# Computational redesign of a minibinder against a sigma factor-like helix-turn-helix protein

The surface covered by the binder is mostly strand, on a sigma factor-like helix-turn-helix DNA-binding protein from Rhizobium radiobacter. It mixes charge and grease: target Arg17, Arg23 and Arg27 supply positive charge, Ala18, Val20, Val25 and Ile40 are apolar, and Tyr38 sits among them. Every structure and every verdict on binding here is computed; none comes from an experiment.

Target sequence: MSLGEVIQFRDGSYDVRAIVDNRYVIRLRNRKTGTETYEIWTSEQRDEFDRNQSRTIDVEDRACQIYERHLGKETYANLGREYGISKERVRQICVRQARKAKAAKG

The binder is an 88-residue minibinder that meets this surface with helices 1 and 3. On helix 1, binder Asp8 pairs with target Arg23, Asp19 with Arg17 and Arg27, and Glu23 with Arg27, while Leu11, Pro12 and Met15 cover apolar ground. On helix 3, binder Phe75 rests on Ala18 and Val20.

Starting binder sequence: SIPREERDELLPLVMRIVDRALEKLERRLEEHGPGIKLDEELFERLWNEVAREIKREARKYPEYQEEILRLGREFLRELFEQVVREYQ

Each round alters the working design, which is replaced only when a variant outperforms it in silico.

1. Round 1 combines three helix 1 substitutions, p.Met15Phe, p.Arg16Pro and p.Glu23Val. Predicted affinity decreases sharply, and the working design stays. Binder Met15 had touched target Arg17, Val25 and Tyr38, Arg16 had lain on Tyr38, and Glu23 had paired with Arg27; the variant has no dependable modelled placement. Proline tends to disrupt helices, which may contribute, but the three changes cannot be separated here.

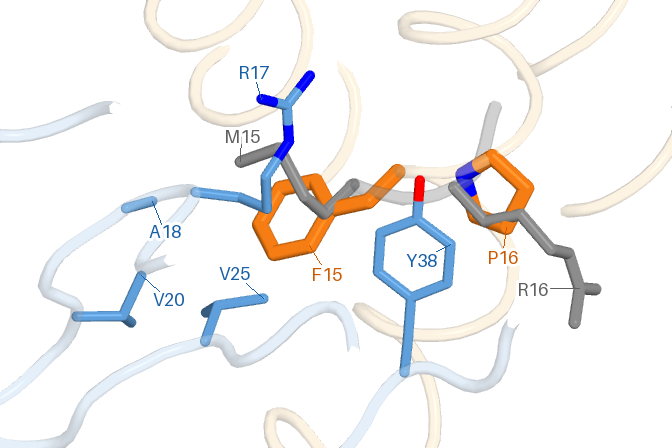
Close-up of p.Met15Phe and p.Arg16Pro near target Arg17, Ala18, Val20, Val25 and Tyr38, with the old side chains gray, the new ones orange and the target's residues blue. These views use one predicted model apiece and draw its polar contacts as dashes; some don't hold up in repeat predictions, and the text doesn't count them.

2. Round 2 makes one substitution on helix 1, p.Asp19Asn. It is strongly disfavored by the calculation and is dropped. Binder Asp19 forms salt bridges with target Arg17 and Arg27 and a hydrogen bond with Tyr38. Asparagine is similar in size but neutral, so the likely cost is the lost charge between two arginines; the model finds no reliable pose for it.

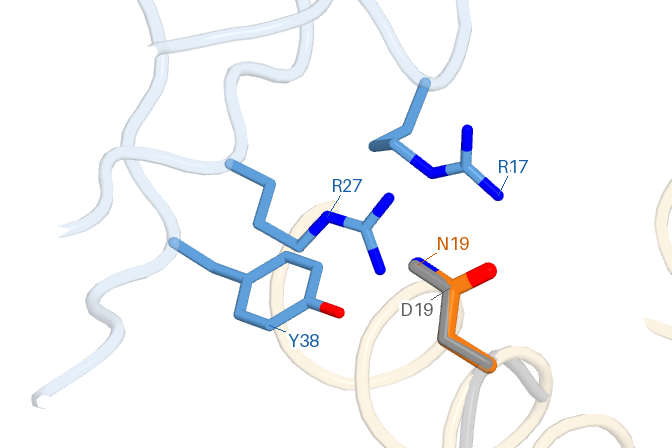
Close-up of p.Asp19Asn, laid onto the earlier design's pose, with target Arg17, Arg27 and Tyr38.

3. Round 3 joins p.Arg16Gln on helix 1 with p.Glu78Asp and p.Leu79Phe on helix 3. Predicted affinity is essentially unchanged, so the working design is kept. Binder Gln16 still lies on target Tyr38, as Arg16 did. Asp78 loses a marginal contact with Met1, whereas Phe79 turns Leu79's faint contacts with Leu3 and Arg17 into firmer ones with Met1 and Arg17. These small gains and losses may simply offset one another.

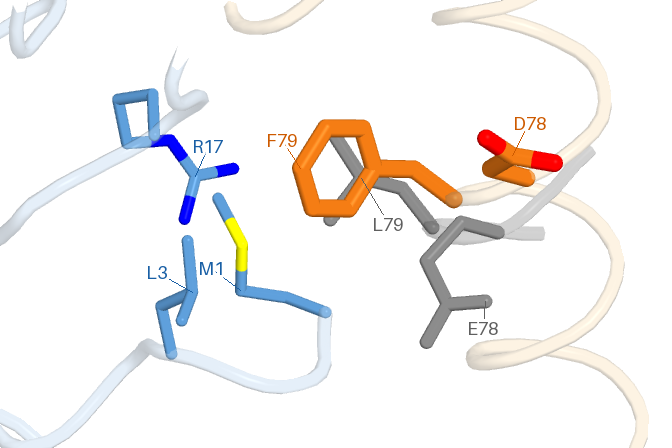
Close-up of p.Leu79Phe and p.Glu78Asp with target Met1, Leu3 and Arg17.

4. Round 4 places an aromatic near the end of helix 3, p.Glu86Trp. The calculation sees no real difference, and the working design carries on. Binder Glu86 had no lasting target contact; Trp86 only grazes Ala77, Ile85, Ser86 and Lys87. Elsewhere, binder Glu23 gains a salt bridge with target Arg81. A large side chain probably adds little where it finds so little to cover.

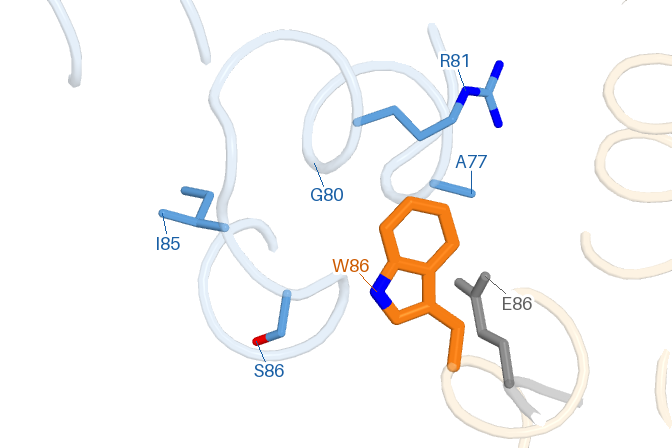
Close-up of p.Glu86Trp with target Ala77, Gly80, Arg81, Ile85 and Ser86.

5. Round 5 changes the loop before helix 1, p.Ile2Glu. The variant outperforms its parent in silico and becomes the working design. Neither Ile2 nor Glu2 holds a steady target contact. The modelled gains lie elsewhere: binder Arg27 now packs against target Thr75, and the Glu30 side chain hydrogen-bonds to the backbone of Tyr76 and Ala77. The contacts do not show how residue 2 would cause this.

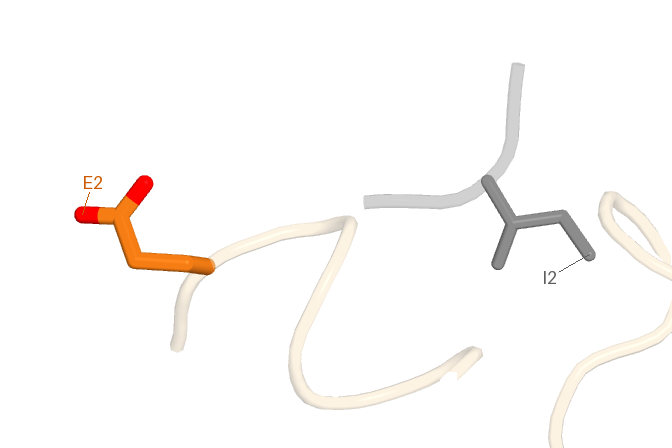
Close-up of p.Ile2Glu, with the old binder laid onto the new pose and no target residue close enough to be drawn.

6. Round 6 lengthens an acid on helix 1, p.Asp19Glu. It is expected to reduce affinity severely, and the working design remains in place. Glutamate keeps the negative charge that binder Asp19 offers target Arg17 and Arg27, yet the complex is no longer modelled with confidence. Charge alone therefore seems insufficient; the extra length probably fits poorly beside Tyr38.

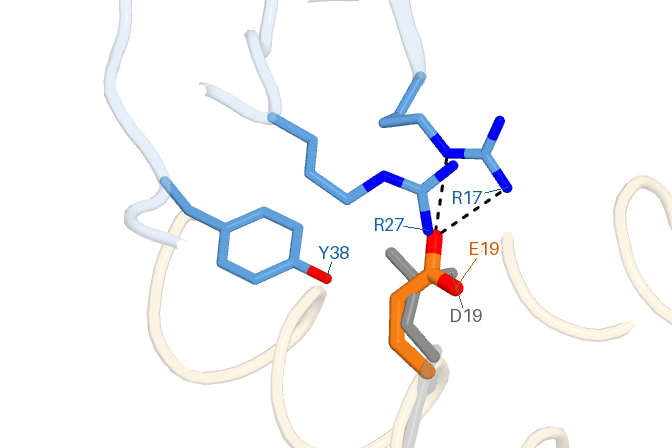
Close-up of p.Asp19Glu with target Arg17, Arg27 and Tyr38.

7. Round 7 brings together p.Arg4Glu and p.Asp8Glu on helix 1 and p.Glu78Pro on helix 3. The set is expected to hurt binding, and it is not carried forward. Residue 4 has no steady target contact before or after. Binder Glu8 preserves the salt bridge with target Arg23 but gives up Asp8's contact with Ile40, while Pro78 gains one with Met1. The lost Ile40 contact may matter, though nothing here isolates it.

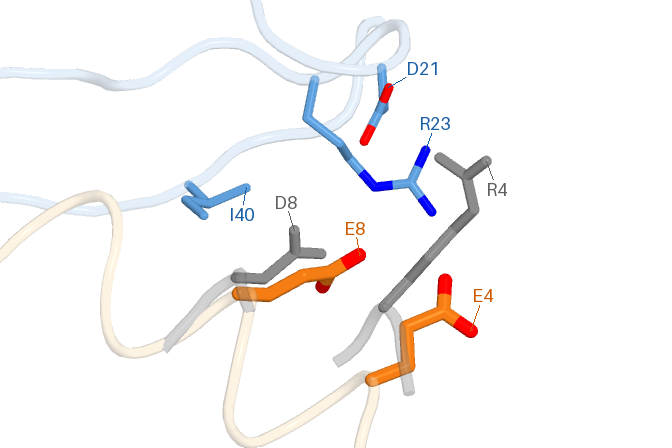
Close-up of p.Asp8Glu and p.Arg4Glu with target Asp21, Arg23 and Ile40.

8. Round 8 puts a branched apolar residue on helix 1, p.Asp19Ile. Predicted affinity falls steeply, leaving the working design as it was. Isoleucine can offer target Arg17 and Arg27 no salt bridge and Tyr38 no side-chain hydrogen bond. Burying an uncharged group beside two arginines is a plausible reason that no trustworthy pose emerges.

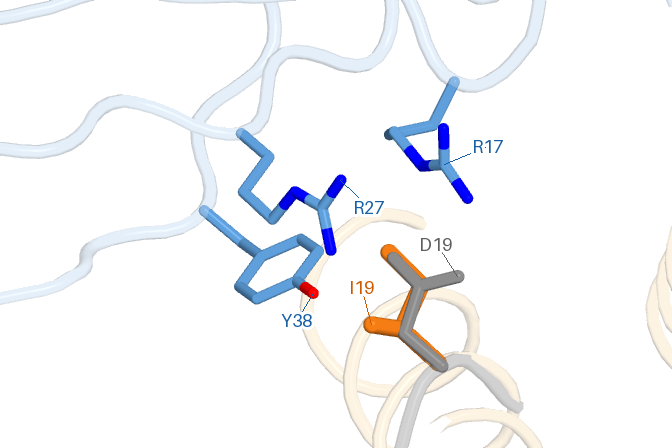
Close-up of p.Asp19Ile, laid onto the earlier design's pose, with target Arg17, Arg27 and Tyr38.

9. Round 9 trims an aromatic on helix 3, p.Phe75Thr. The variant underperforms badly in silico and is set aside. Binder Phe75 had covered target Ala18 and Val20; Thr75 reaches nothing steadily. Binder Pro12 also loses Glu39, and a new contact between binder Tyr87 and target Lys87 does not compensate. Threonine is probably too small and too polar for this apolar spot.

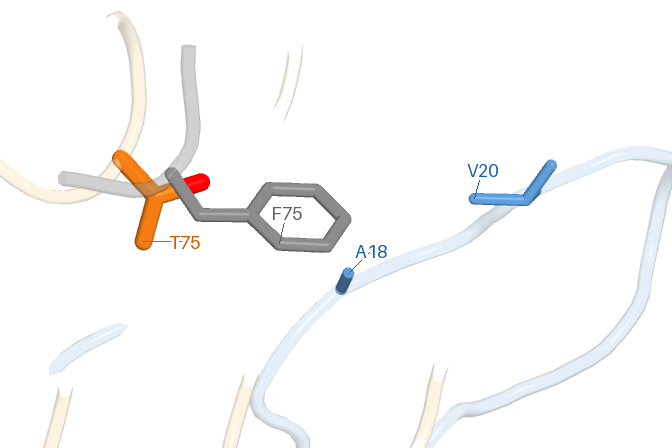
Close-up of p.Phe75Thr with target Ala18 and Val20.

10. Round 10 tests a single substitution on helix 1, p.Met15Phe. It is favored by the calculation and becomes the working design. Binder Phe15 keeps Met15's contacts with target Val25 and Tyr38, exchanging Arg17 for Ala18. Binder Phe75 moves off Ala18 onto Leu3 and Arg17, and Glu78 gains Leu3. A broad aromatic plausibly suits this apolar patch. The result also suggests that Pro16, Val23 or both were the burden in round 1, although residue 2 has changed since.

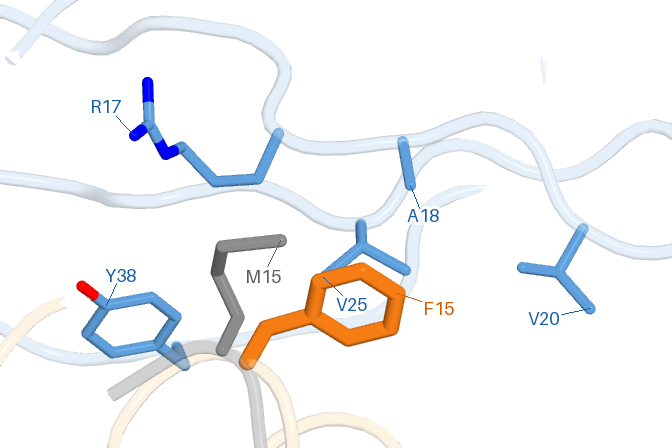
Close-up of p.Met15Phe with target Arg17, Ala18, Val20, Val25 and Tyr38.

11. Round 11 groups p.Pro12Tyr and p.Asp19Glu on helix 1 with p.Glu78Lys on helix 3. Predicted affinity drops drastically, so the group is rejected. In the parent, binder Pro12 touches target Tyr38 and Ile40, Asp19 pairs with Arg17, and Glu78 meets Leu3; none of the replacements is placed reliably. Glu19 was as damaging alone in round 6 and may account for the loss, which leaves Tyr12 and Lys78 unjudged.

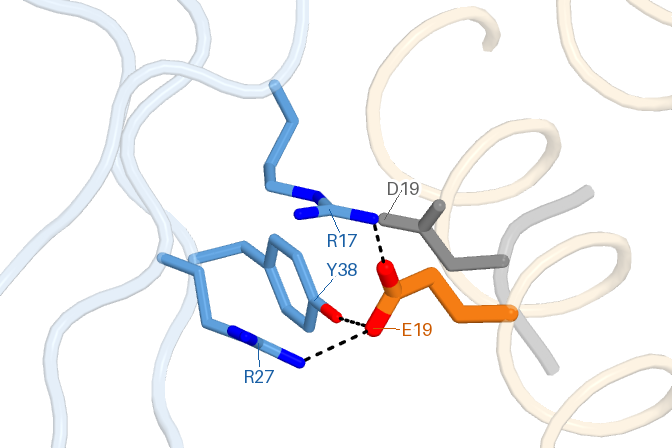
Close-up of p.Asp19Glu with target Arg17, Arg27 and Tyr38.

12. Round 12 pairs p.Pro12Leu and p.Leu29Val on helix 1 with p.Gln82Leu on helix 3. The trio is expected to enhance affinity and becomes the working design. Binder Leu12 retains Pro12's contacts with target Tyr38 and Ile40 and adds Glu39. Leu82 keeps Gln82's contact with Met1 and adds Leu3, while residue 29 touches nothing steadily in either form. More apolar contact at 12 and 82 is the likely benefit, but their shares are unknown.

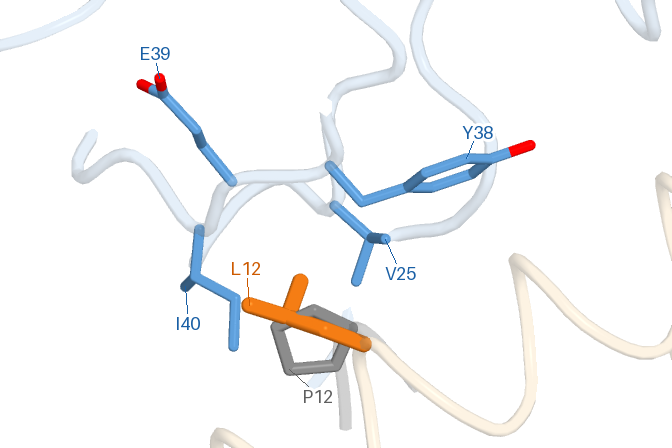
Close-up of p.Pro12Leu with target Val25, Tyr38, Glu39 and Ile40.

13. Round 13 swaps a charge for an aromatic near the start of helix 1, p.Arg4Tyr. The calculation disfavors it heavily, and the working design is retained. Binder Arg4 sits near target Arg23, a like charge, so its removal might have looked harmless. Tyr4 finds no steady contact, and binder Glu26 loses Met1. These changes do not explain so large a drop.

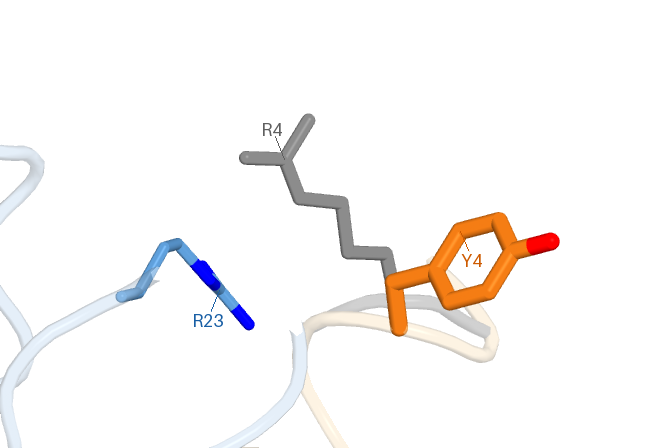
Close-up of p.Arg4Tyr with target Arg23.

14. Round 14 unites p.Arg4Tyr and p.Asp8Glu on helix 1 with p.Phe75Val on helix 3. It is expected to weaken binding greatly and goes no further. The parent's salt bridge from binder Asp8 to target Arg23, and its Phe75 contacts with Leu3 and Arg17, have no dependable counterpart in the model. Tyr4 did similar harm alone in round 13, so Glu8 and Val75 cannot be judged from this result.

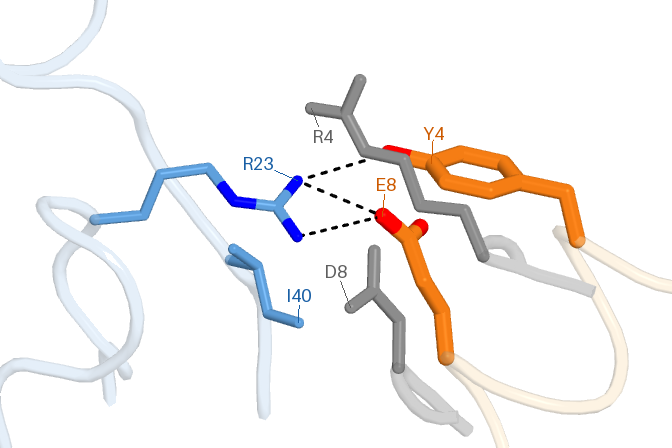
Close-up of p.Asp8Glu and p.Arg4Tyr with target Arg23 and Ile40.

15. Round 15 removes a charge midway along helix 1, p.Arg27Leu. Predicted affinity decreases, and the working design holds. Both binder Arg27 and Leu27 make only slight contact with target Lys73 and Thr75, so the contacts leave the loss unexplained.

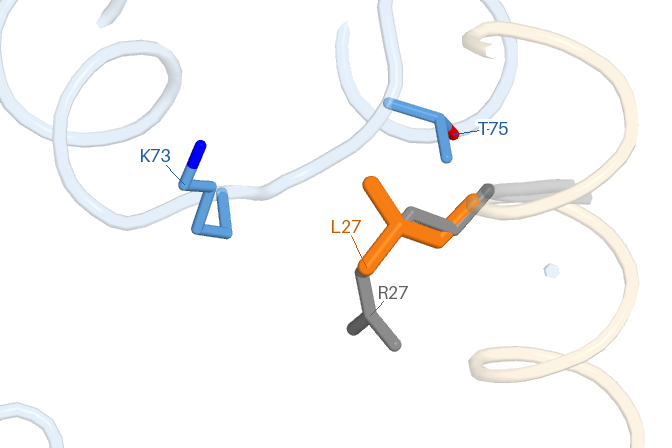
Close-up of p.Arg27Leu with target Lys73 and Thr75.

16. Round 16 merges p.Phe15Leu and p.Asp19Glu on helix 1 with p.Leu82Ile on helix 3. The combination underperforms by a wide margin in silico and is discarded. Binder Phe15 had covered target Ala18, Val25 and Tyr38, and Leu82 had covered Met1 and Leu3, but the variant yields no convincing pose. Glu19 is again a sufficient suspect, so Leu15 and Ile82 remain open questions.

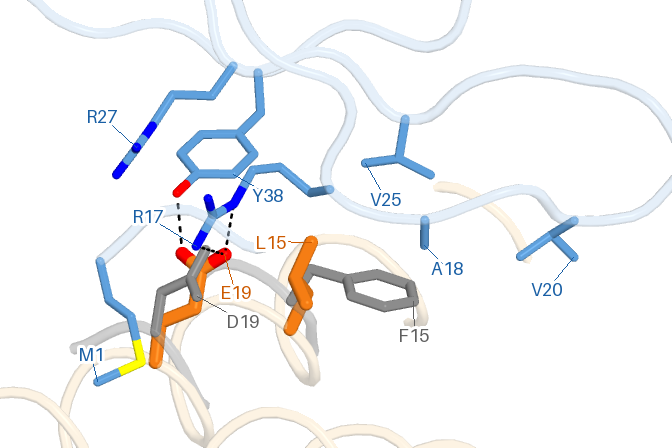
Close-up of p.Phe15Leu and p.Asp19Glu with target Met1, Arg17, Ala18, Val20, Val25, Arg27 and Tyr38.

17. Round 17 alters helix 3 three times, with p.Phe75Gln, p.Glu78Phe and p.Val83Arg. The calculation expects this to hurt, and the working design is unchanged. The Gln75 side chain hydrogen-bonds to the backbone of target Arg17 but loses Phe75's contact with Leu3. Phe78 keeps Leu3 and adds Met1, whereas Arg83 abandons Met1. The pose shifts, and binder Glu26 and Leu82 also leave Met1. Polar and charged groups probably suit this apolar edge poorly, though the three effects are entangled.

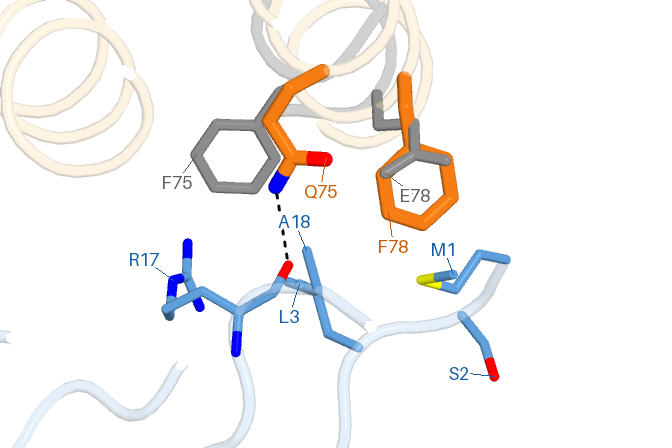
Close-up of p.Phe75Gln and p.Glu78Phe with target Met1, Ser2, Leu3, Arg17 and Ala18.

The best design overall is therefore the one from round 12, carrying p.Ile2Glu, p.Pro12Leu, p.Met15Phe, p.Leu29Val and p.Gln82Leu. Its predicted affinity is far better than that of the starting design.

Final binder sequence: SEPREERDELLLLVFRIVDRALEKLERRVEEHGPGIKLDEELFERLWNEVAREIKREARKYPEYQEEILRLGREFLRELFELVVREYQ

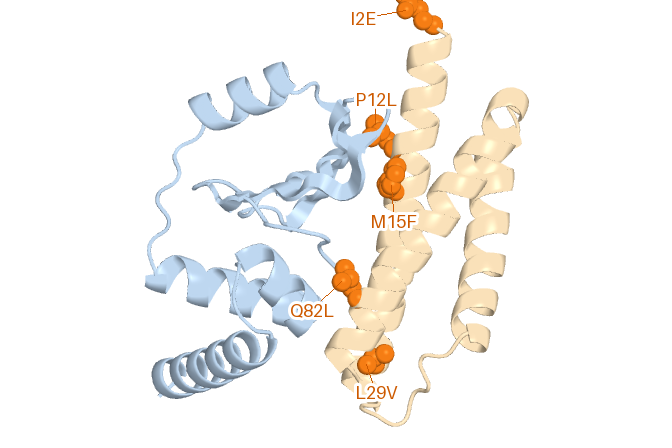
The whole final complex, with the target pale blue, the binder pale orange and the side chains that differ from the start shown as orange spheres.

What this target wants, as far as the predictions show, is an acid of the right length set among apolar side chains. Binder position 19 is the most demanding: aspartate answers target Arg17, Arg27 and Tyr38, while asparagine, glutamate and isoleucine each fail alone. Position 15 favors phenylalanine over methionine against Ala18, Val25 and Tyr38. Position 75 also favors phenylalanine; threonine fails alone, and valine and glutamine appear only in losing combinations.

Leucine at positions 12 and 82 is favored as part of a set, against Tyr38, Glu39 and Ile40 in one case and Met1 and Leu3 in the other. Aspartate at position 8 pairs with Arg23 and is best kept, though glutamate there was never tested alone. Arginine is preferred to tyrosine at position 4 and to leucine at position 27, for reasons the contacts do not reveal.

The predictions advise against altering Asp19 or shrinking Phe75. They also urge caution with proline at 16, valine at 23 and arginine at 83, each seen only in losing company.